# Mutating a minibinder against a DUF6941 family protein

Our target was a DUF6941 family protein from Bacillaceae.

Target sequence: MSNIFPKYILTCKDVIHHEDDSVSYKNVFENIEVNDLPGEINFYLVLGIEHRITKKGNRKISVKLTDPEGVNVASKDLVFELSPAAKNQIRFSLNIIDVSQFVVDAEGTYSILVHHNGELLTRHDFLVERGIKNDSLIDDHSTVPI

Starting binder, 85 residues: GLALELTYTVDIDATDKEKLEQRLAMAEEFKKFGLREGLQDVLNFIRDAAEVNKNVTLEIGRFEITVEPDPDGKRRRVRVERLPD

Backbone model:
């Protein structure tokens, strides 16, 4: 895959567009708790892709969501019409997919699989758990200076 | 059989819980009918189809889904047909 590079993939609860064209992702998650199964969740899938454009043409990227048994329950194609300017060009696309009213009926790992030309480009997994406990959780993370 | 028929209610007075319960019940019926691939796409199709007042059809895998408004405009007749190979 010499001309297409996934820069990042994430799931979050909200996307905030600022007046300066910057974007904030609210509540980025790799785990999600649901009170009841079956239930439904809402989230955004964010996919940042770098395109290296040498020729005019269409580029198609397949996004598929699978349940814990590996069943493809949803699909979305992203189509990019790409043209080079006067020279070879690098273009970044930010793709925000609103995944609304997504039915979850099992605990386990749900997967988002991204393909280009039949080859897996990137993958994002998230875990769905039934959370009934009213526990105080400490969400621990490290911020390390460079 | 080869067909499943459901009624989808479009009720502006329904609570969020009632709307969710209808959607979950429909998902369970589709799975019992053998519709697992593309289940979320089918659920979204029916939701979106309920916003228009005309017959719409989706073919996905071995299934054909038809959504037709009832005369009262409050209901949609949802038919899921398993197509022969």
């Amino acid at each position: 895959m010499s001309n297409i590079f996934p820069k990042y993939i994430l799931t979050c609860k909200d996307v905030i567009h600022h007046e300066d064209d910057s974007v904030s992702y609210k509540n980025v998650f790799e785990n999600i708790e649901v009170n009841d199964l079956p239930g439904e969740i809402n989230f955004y899938l964010v996919l940042g892709i770098e395109h290296r454009i040498t020729k005019k043409g269409n580029r198609k990227i397949s996004v598929k969501l699978t349940d814990p048994e590996g069943v493809n329950v949803a699909s979305k194609d992203l189509v990019f019409e790409l043209s080079p300017a006067a020279k070879n060009q690098i273009r970044f696309s930010l793709n925000i997919i609103d995944v609304s009213q997504f039915v979850v009926d099992a605990e386990g790992t749900y997967s988002i699989l991204v393909h280009h030309n039949g080859e897996l480009l990137t993958r994002h997994d998230f875990l769905v758990e039934r959370g009934i406990k009213n526990d105080s959780l400490i969400d621990d993370h490290s911020t390390v200076p460079i | 059989g080869l067909a499943l028929e459901l009624t989808y209610t479009v009720d502006i007075d329904a609570t969020d819980k009632e709307k969710l319960e209808q959607r979950l019940a429909m998902a369970e019926e589709f799975k019992k009918f053998g519709l697992r691939e593309g289940l979320q796409d089918v659920l979204n199709f029916i939701r979106d189809a309920a916003e228009v007042n005309k017959n719409v059809t989706l073919e996905i895998g071995r299934f054909e889904i038809t959504v037709e408004p009832d005369p009262d405009g409050k209901r949609r007749r949802v038919r899921v047909e398993r197509l022969p190979d």

Every structure and binding outcome you will meet here was estimated computationally, and none has been measured.

## 1. Q40I and R47S

Our first pair of mutations, Q40I and R47S, was predicted to underperform the starting design by a wide margin. Both sat in the binder's second helix. Gln40 had packed against the target's Val73, Ala74 and Phe102 while hydrogen bonding to the backbone of Gln101 and Val103. Isoleucine kept the packing, but had no polar group for those bonds. Ser47, meanwhile, gave up the arginine's hydrogen bonds to the target's Ser100 and Gln101. Either loss could have mattered.

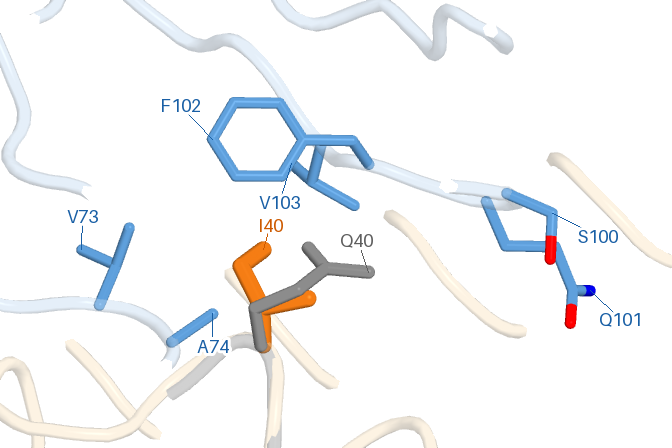
Q40I is shown near target Val73, Ala74, Gln101, Phe102 and Val103, with the old side chain gray, the new one orange and target residues blue. Dashes in these pictures mark polar contacts in a single prediction; the description keeps to bonds found in a majority of the models.

## 2. L20K and L24F

Next came L20K with L24F, and predicted binding was stronger than for the starting design. In the binder's first helix, Leu20 had simply rested against the target's Glu40, whereas lysine formed a salt bridge with it. Phe24 kept the leucine's contacts with target Pro38, Gly39 and Val103, and reached Glu40 as well. A complementary charge and a broader nonpolar surface both made chemical sense, though we could not divide the credit. We carried both mutations forward.

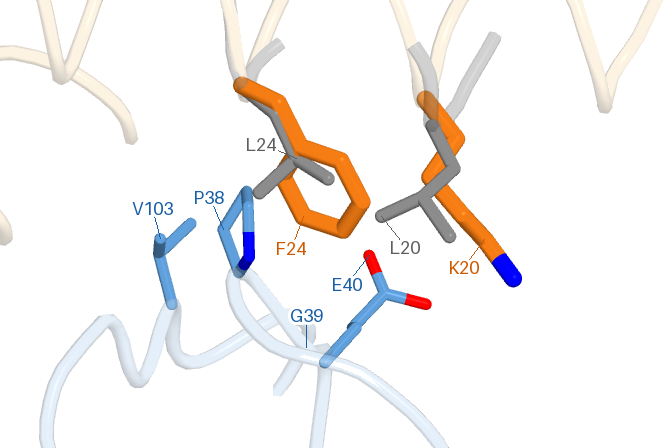
L20K and L24F are shown with target Pro38, Gly39, Glu40 and Val103.

## 3. F24H and G38P

With F24H and G38P, the binder's predicted hold on the target was far weaker than that of the best design so far. No reliable bound arrangement emerged, so we could only reason from the earlier contacts. Histidine put a smaller, more polar ring where Phe24 had covered the target's Pro38 and Val103. Proline may have distorted the binder loop where Gly38 had made a backbone hydrogen bond with target Asn72.

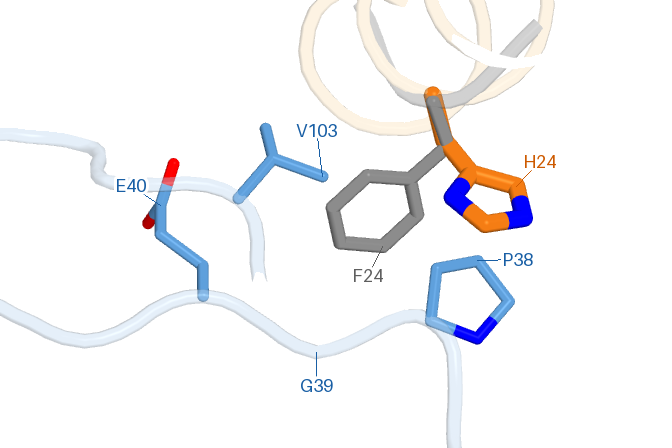
F24H is laid onto the earlier design's pose, beside target Pro38, Gly39, Glu40 and Val103.

## 4. R36H and R47Q

For R36H and R47Q, computed binding deteriorated sharply. From a binder loop, Arg36 had formed salt bridges with the target's Asp67 and Glu69 and leaned on Val71. Histidine, shorter and usually neutral, only grazed that region. Gln47 still hydrogen bonded to target Gln101, but no longer to Ser100. The binder's Lys20 also lost its salt bridge. The arginines' reach, and the charge at position 36, were plausibly what went missing.

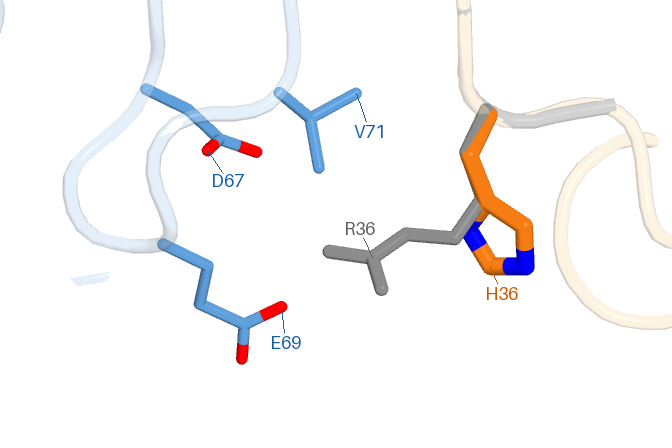
R36H is shown with target Asp67, Glu69 and Val71.

## 5. E37K and Q40M

The combination of E37K and Q40M was predicted to fall far short of the best design so far. Binder loop position 37 only brushed the target's Val71 and Asn72, whichever charge it carried. Met40 preserved the packing on target Val73, Phe102 and Val103, but could not replace glutamine's hydrogen bond to the Val103 backbone. Again, the binder's Lys20 lost its salt bridge. As with isoleucine, this suggested that packing alone was not enough at position 40.

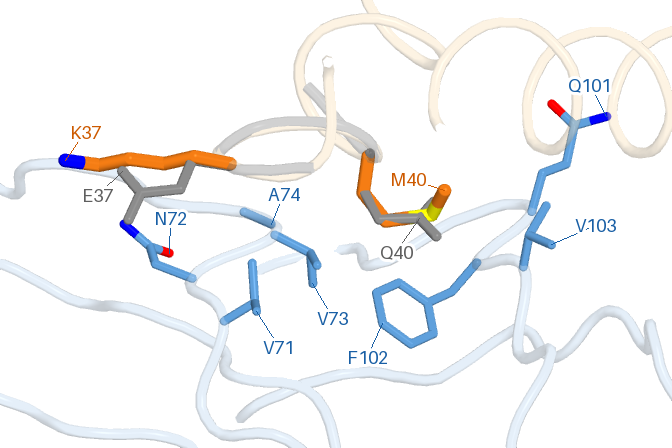
Q40M and E37K are shown with target Val71, Asn72, Val73, Phe102 and Val103.

## 6. F24L and E37Y

We then assessed F24L with E37Y, and predicted binding was much weaker, with no dependable placement on the target. Returning to leucine removed the ring that had spanned target Pro38, Gly39, Glu40 and Val103. But remember that the starting design had docked with Leu24, so leucine alone seemed an incomplete explanation. A bulky tyrosine may have disturbed the binder's loop, although Glu37's faint contacts could not tell us.

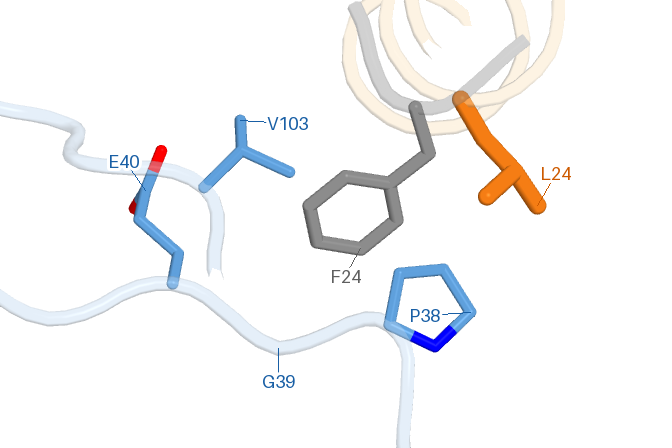
F24L is laid onto the earlier design's pose, next to target Pro38, Gly39, Glu40 and Val103.

## 7. I12P and F24R

In the I12P and F24R variant, the modelled hold on the target was much weaker. Arg24 touched the target's Pro38 and hydrogen bonded to its backbone, but abandoned Gly39, Glu40 and Val103, and the binder's Lys20 lost its salt bridge. A flexible, charged side chain was probably a poor cover for this largely nonpolar patch. Position 12 lay in a binder loop without lasting target contact, though proline there could have affected the fold.

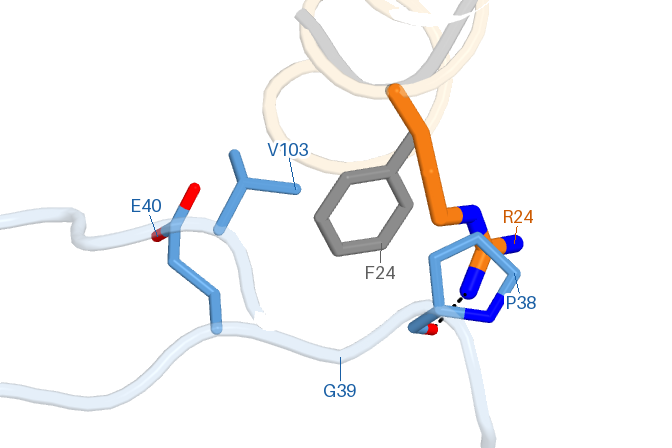
F24R is shown with target Pro38, Gly39, Glu40 and Val103.

## 8. K20R and A27H

With K20R and A27H, predicted binding improved over the best design so far. Ala27, in the binder's first helix, had scarcely reached the target's Val103, while histidine packed against both Val103 and Asp105. Arg20 lay against target Glu40 without the lysine's salt bridge, so that bridge was evidently dispensable here. Filling the space beside Val103 was an attractive explanation, but the mutations came together. We kept both, and this became the best design so far.

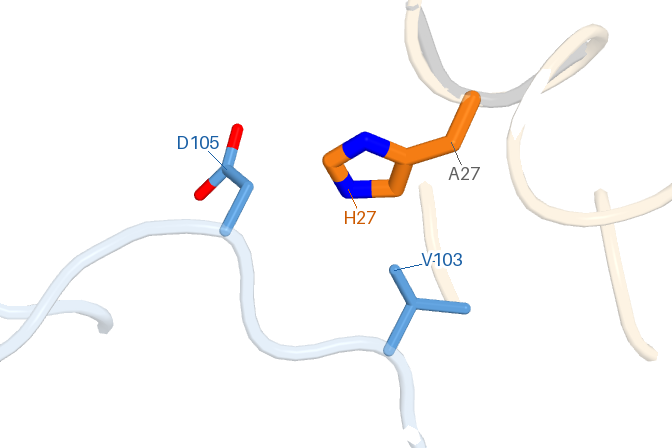
A27H is shown with target Val103 and Asp105.

## 9. V42A and E64R

The pair V42A and E64R matched the best design so far in predicted binding. Neither position, in the binder's second helix and third strand respectively, held a steady contact with the target before or after. Some contacts of the binder's Arg23 and Gln40 shifted, with no apparent net effect. We did not keep these mutations.

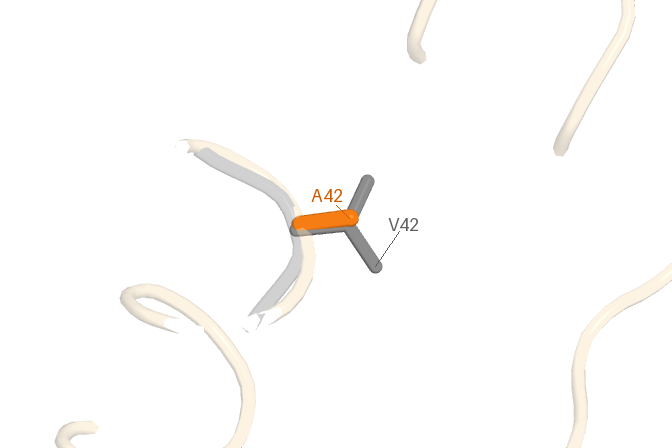
V42A is shown, with no target residue close enough to draw.

## 10. R20K and G61A

When we assessed R20K with G61A, computed binding was far weaker. Lys20 hardly met the target's Glu40, where arginine had packed. Elsewhere, the binder's Gln40, Asp41 and Arg47 lost hydrogen bonds to target Gln101, Val73 and Ser100, respectively. Yet lysine had served in an earlier leading design. Gly61 made no steady target contact, but glycine permits backbone angles that alanine resists, so strain in that binder loop was another possibility.

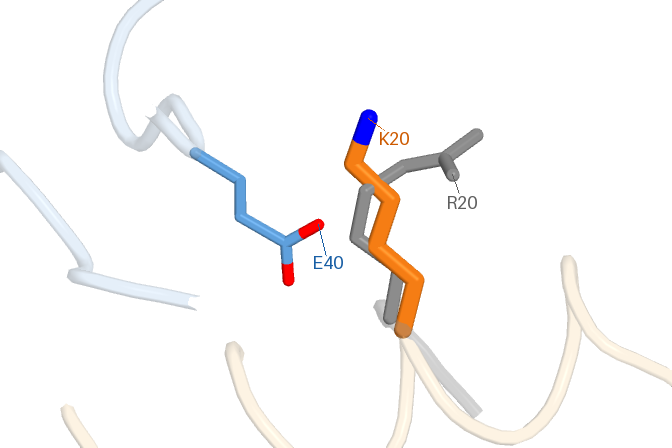
R20K is shown with target Glu40.

## 11. A3V and D11A

In the A3V and D11A variant, the predicted hold was essentially unchanged. Position 3 lay in a loop at the binder's start and position 11 in its first strand, and neither engaged the target with either side chain. Notice that the binder's Asp41 lost its backbone bond to target Val73 here too, so that loss need not be costly. The best design so far stayed as it was.

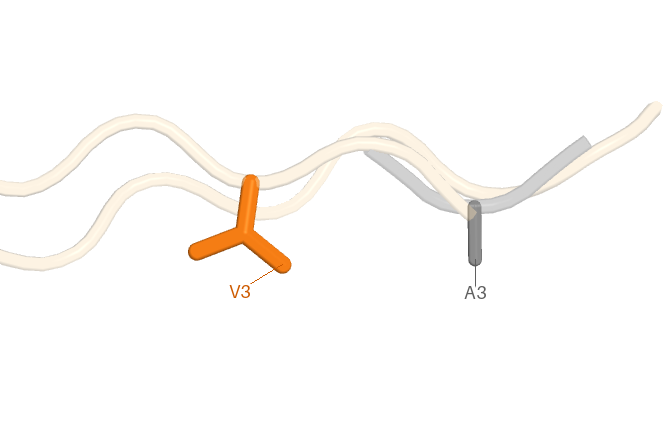
A3V is shown with the old binder laid onto the new pose, and no target residue near enough to draw.

## 12. R23I and H27G

For R23I and H27G, predicted binding deteriorated severely, and the complex could not be modelled with confidence. The binder's Arg23 had hydrogen bonded to the backbone of target Gln101, which an isoleucine side chain cannot do. Glycine removed the ring that had rested on target Val103 and Asp105, and it also tends to loosen helices. The first helix may therefore have lost both contacts and stability.

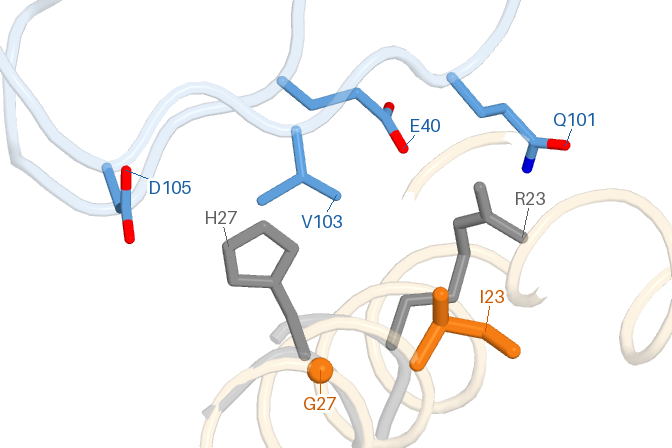
H27G and R23I are laid onto the earlier design's pose, with target Glu40, Gln101, Val103 and Asp105.

## 13. F24N and L39Q

Together, F24N and L39Q were predicted to underperform the best design so far by a long way, again without a trustworthy pose. Asparagine was probably too small and polar to cover the target's Pro38 and Val103 as phenylalanine had. Leu39, at the start of the binder's second helix, had bonded to target Val73 through its backbone. Glutamine could in principle do the same, so any cost there may have involved the binder's own packing.

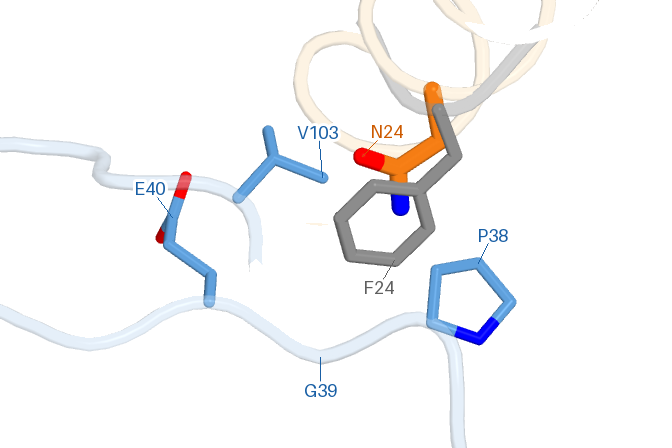
F24N is laid onto the earlier design's pose, near target Pro38, Gly39, Glu40 and Val103.

## 14. H27F and Q40W

We next assessed H27F with Q40W, and expected binding was much weaker. Phe27 touched the same target residues as histidine had, Val103 and Asp105. Trp40 kept the hydrogen bond to the target's Gln101 backbone and packed on Val99, but lost the bond to Val103 and the packing on Val73. The binder's Arg47 also let go of Ser100. Tryptophan's bulk may have fitted poorly, though a nonpolar ring beside Asp105 could have contributed.

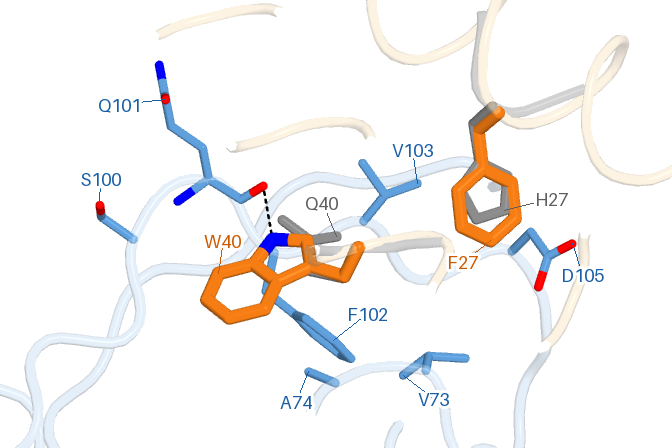
Q40W and H27F are shown with target Val73, Ala74, Gln101, Phe102, Val103 and Asp105.

## 15. F24L and H27V

With F24L and H27V, the binder's modelled hold was weaker. Leu24 still covered the target's Pro38, Gly39 and Val103 but missed Glu40, and Val27 kept Val103 but missed Asp105. The binder's Arg23 traded its bond to the Gln101 backbone for a salt bridge with target Glu40. These smaller nonpolar residues seemed to preserve the heart of the patch while giving up its edges.

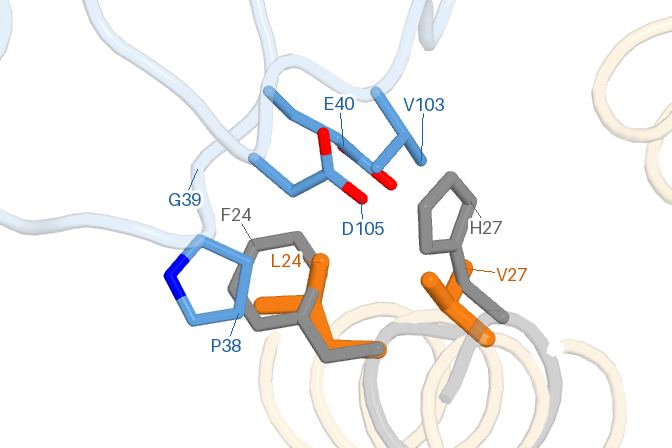
F24L and H27V are shown with target Pro38, Gly39, Glu40, Val103 and Asp105.

## 16. E18I and D70S

For E18I and D70S, predicted binding held steady. Each mutation removed a negative charge from the binder, one in the first helix and one in a loop, and neither site made lasting contact with the target before or after. The binder's Arg23 picked up packing on target Gln101 and Val103, without evident benefit. We left both mutations behind.

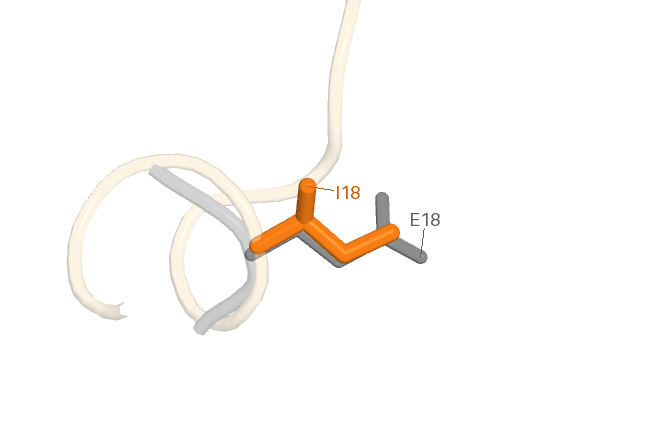
E18I is shown, with no target residue within drawing range.

## 17. E37G and Q40G

The double mutation E37G and Q40G was predicted to trail the best design so far by a large margin. Binder position 37 still only skimmed the target's Val71 and Asn72. Gly40 retained the backbone bond to target Val73, but all of glutamine's side-chain packing and hydrogen bonding disappeared. That backbone bond was apparently insufficient, and the added glycines may also have made this segment too flexible.

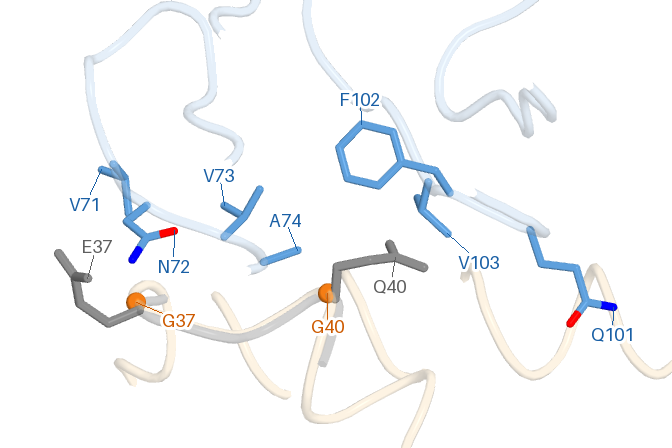
Q40G and E37G are shown with target Val71, Asn72, Val73, Ala74, Gln101, Phe102 and Val103.

## 18. R20Y and L39A

We assessed R20Y with L39A, and computed binding was weaker than for the best design so far. Tyr20 still packed on the target's Glu40, though without a positive charge, and Ala39 kept the backbone bond to Val73. Nearby, the binder's Gln40 swapped packing on Ala74 for Val103, and it and Asp41 lost bonds to Gln101 and Val73, respectively. Those same changes had accompanied a neutral result in trial 11, so the contacts did not explain this decline.

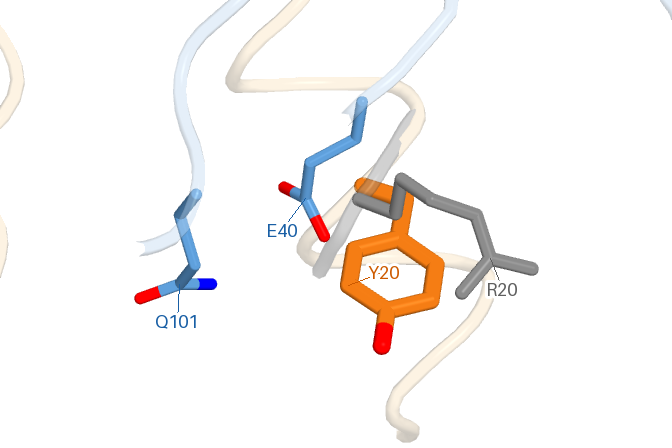
R20Y is shown with target Glu40 and Gln101.

## What this target wants from a binder

The best design overall came from trial 8. It differed from the start by L20R, L24F and A27H, all in the first helix, and had a confidently modelled interface and stronger predicted binding.

Final binder: GLALELTYTVDIDATDKEKREQRFAMHEEFKKFGLREGLQDVLNFIRDAAEVNKNVTLEIGRFEITVEPDPDGKRRRVRVERLPD

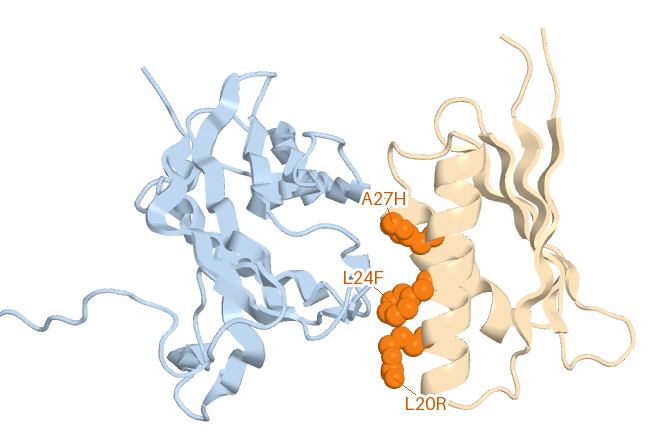
The whole final complex is shown with the target pale blue, the binder pale orange and the side chains that differ from the start as orange spheres.

So what should you take away, bearing in mind that the mutations always came in pairs? On the binder's first helix, the predictions favored a large nonpolar ring, Phe24, over the target's Pro38, Gly39 and Val103, and a polar ring, His27, between Val103 and Asp105. They favored a long, basic side chain at position 20 beside target Glu40. The best design also kept Arg23 bonded to the target's Gln101 backbone, and the untested Lys31 paired with Asp105.

Further along, binder residues 38 to 41 made backbone hydrogen bonds with the target's Asn72 and Val73. Here the predictions favored Gln40, which both packed and hydrogen bonded, flanked by Arg36 facing target Glu69 and Arg47 reaching Ser100 and Gln101.

The predictions argued against polar or charged replacements for Phe24, nonpolar, bulky or absent side chains at position 40, and shortening those flanking arginines. They also suggested caution with glycine in helices and with replacing loop glycines. Changes away from the interface brought no predicted gain on their own.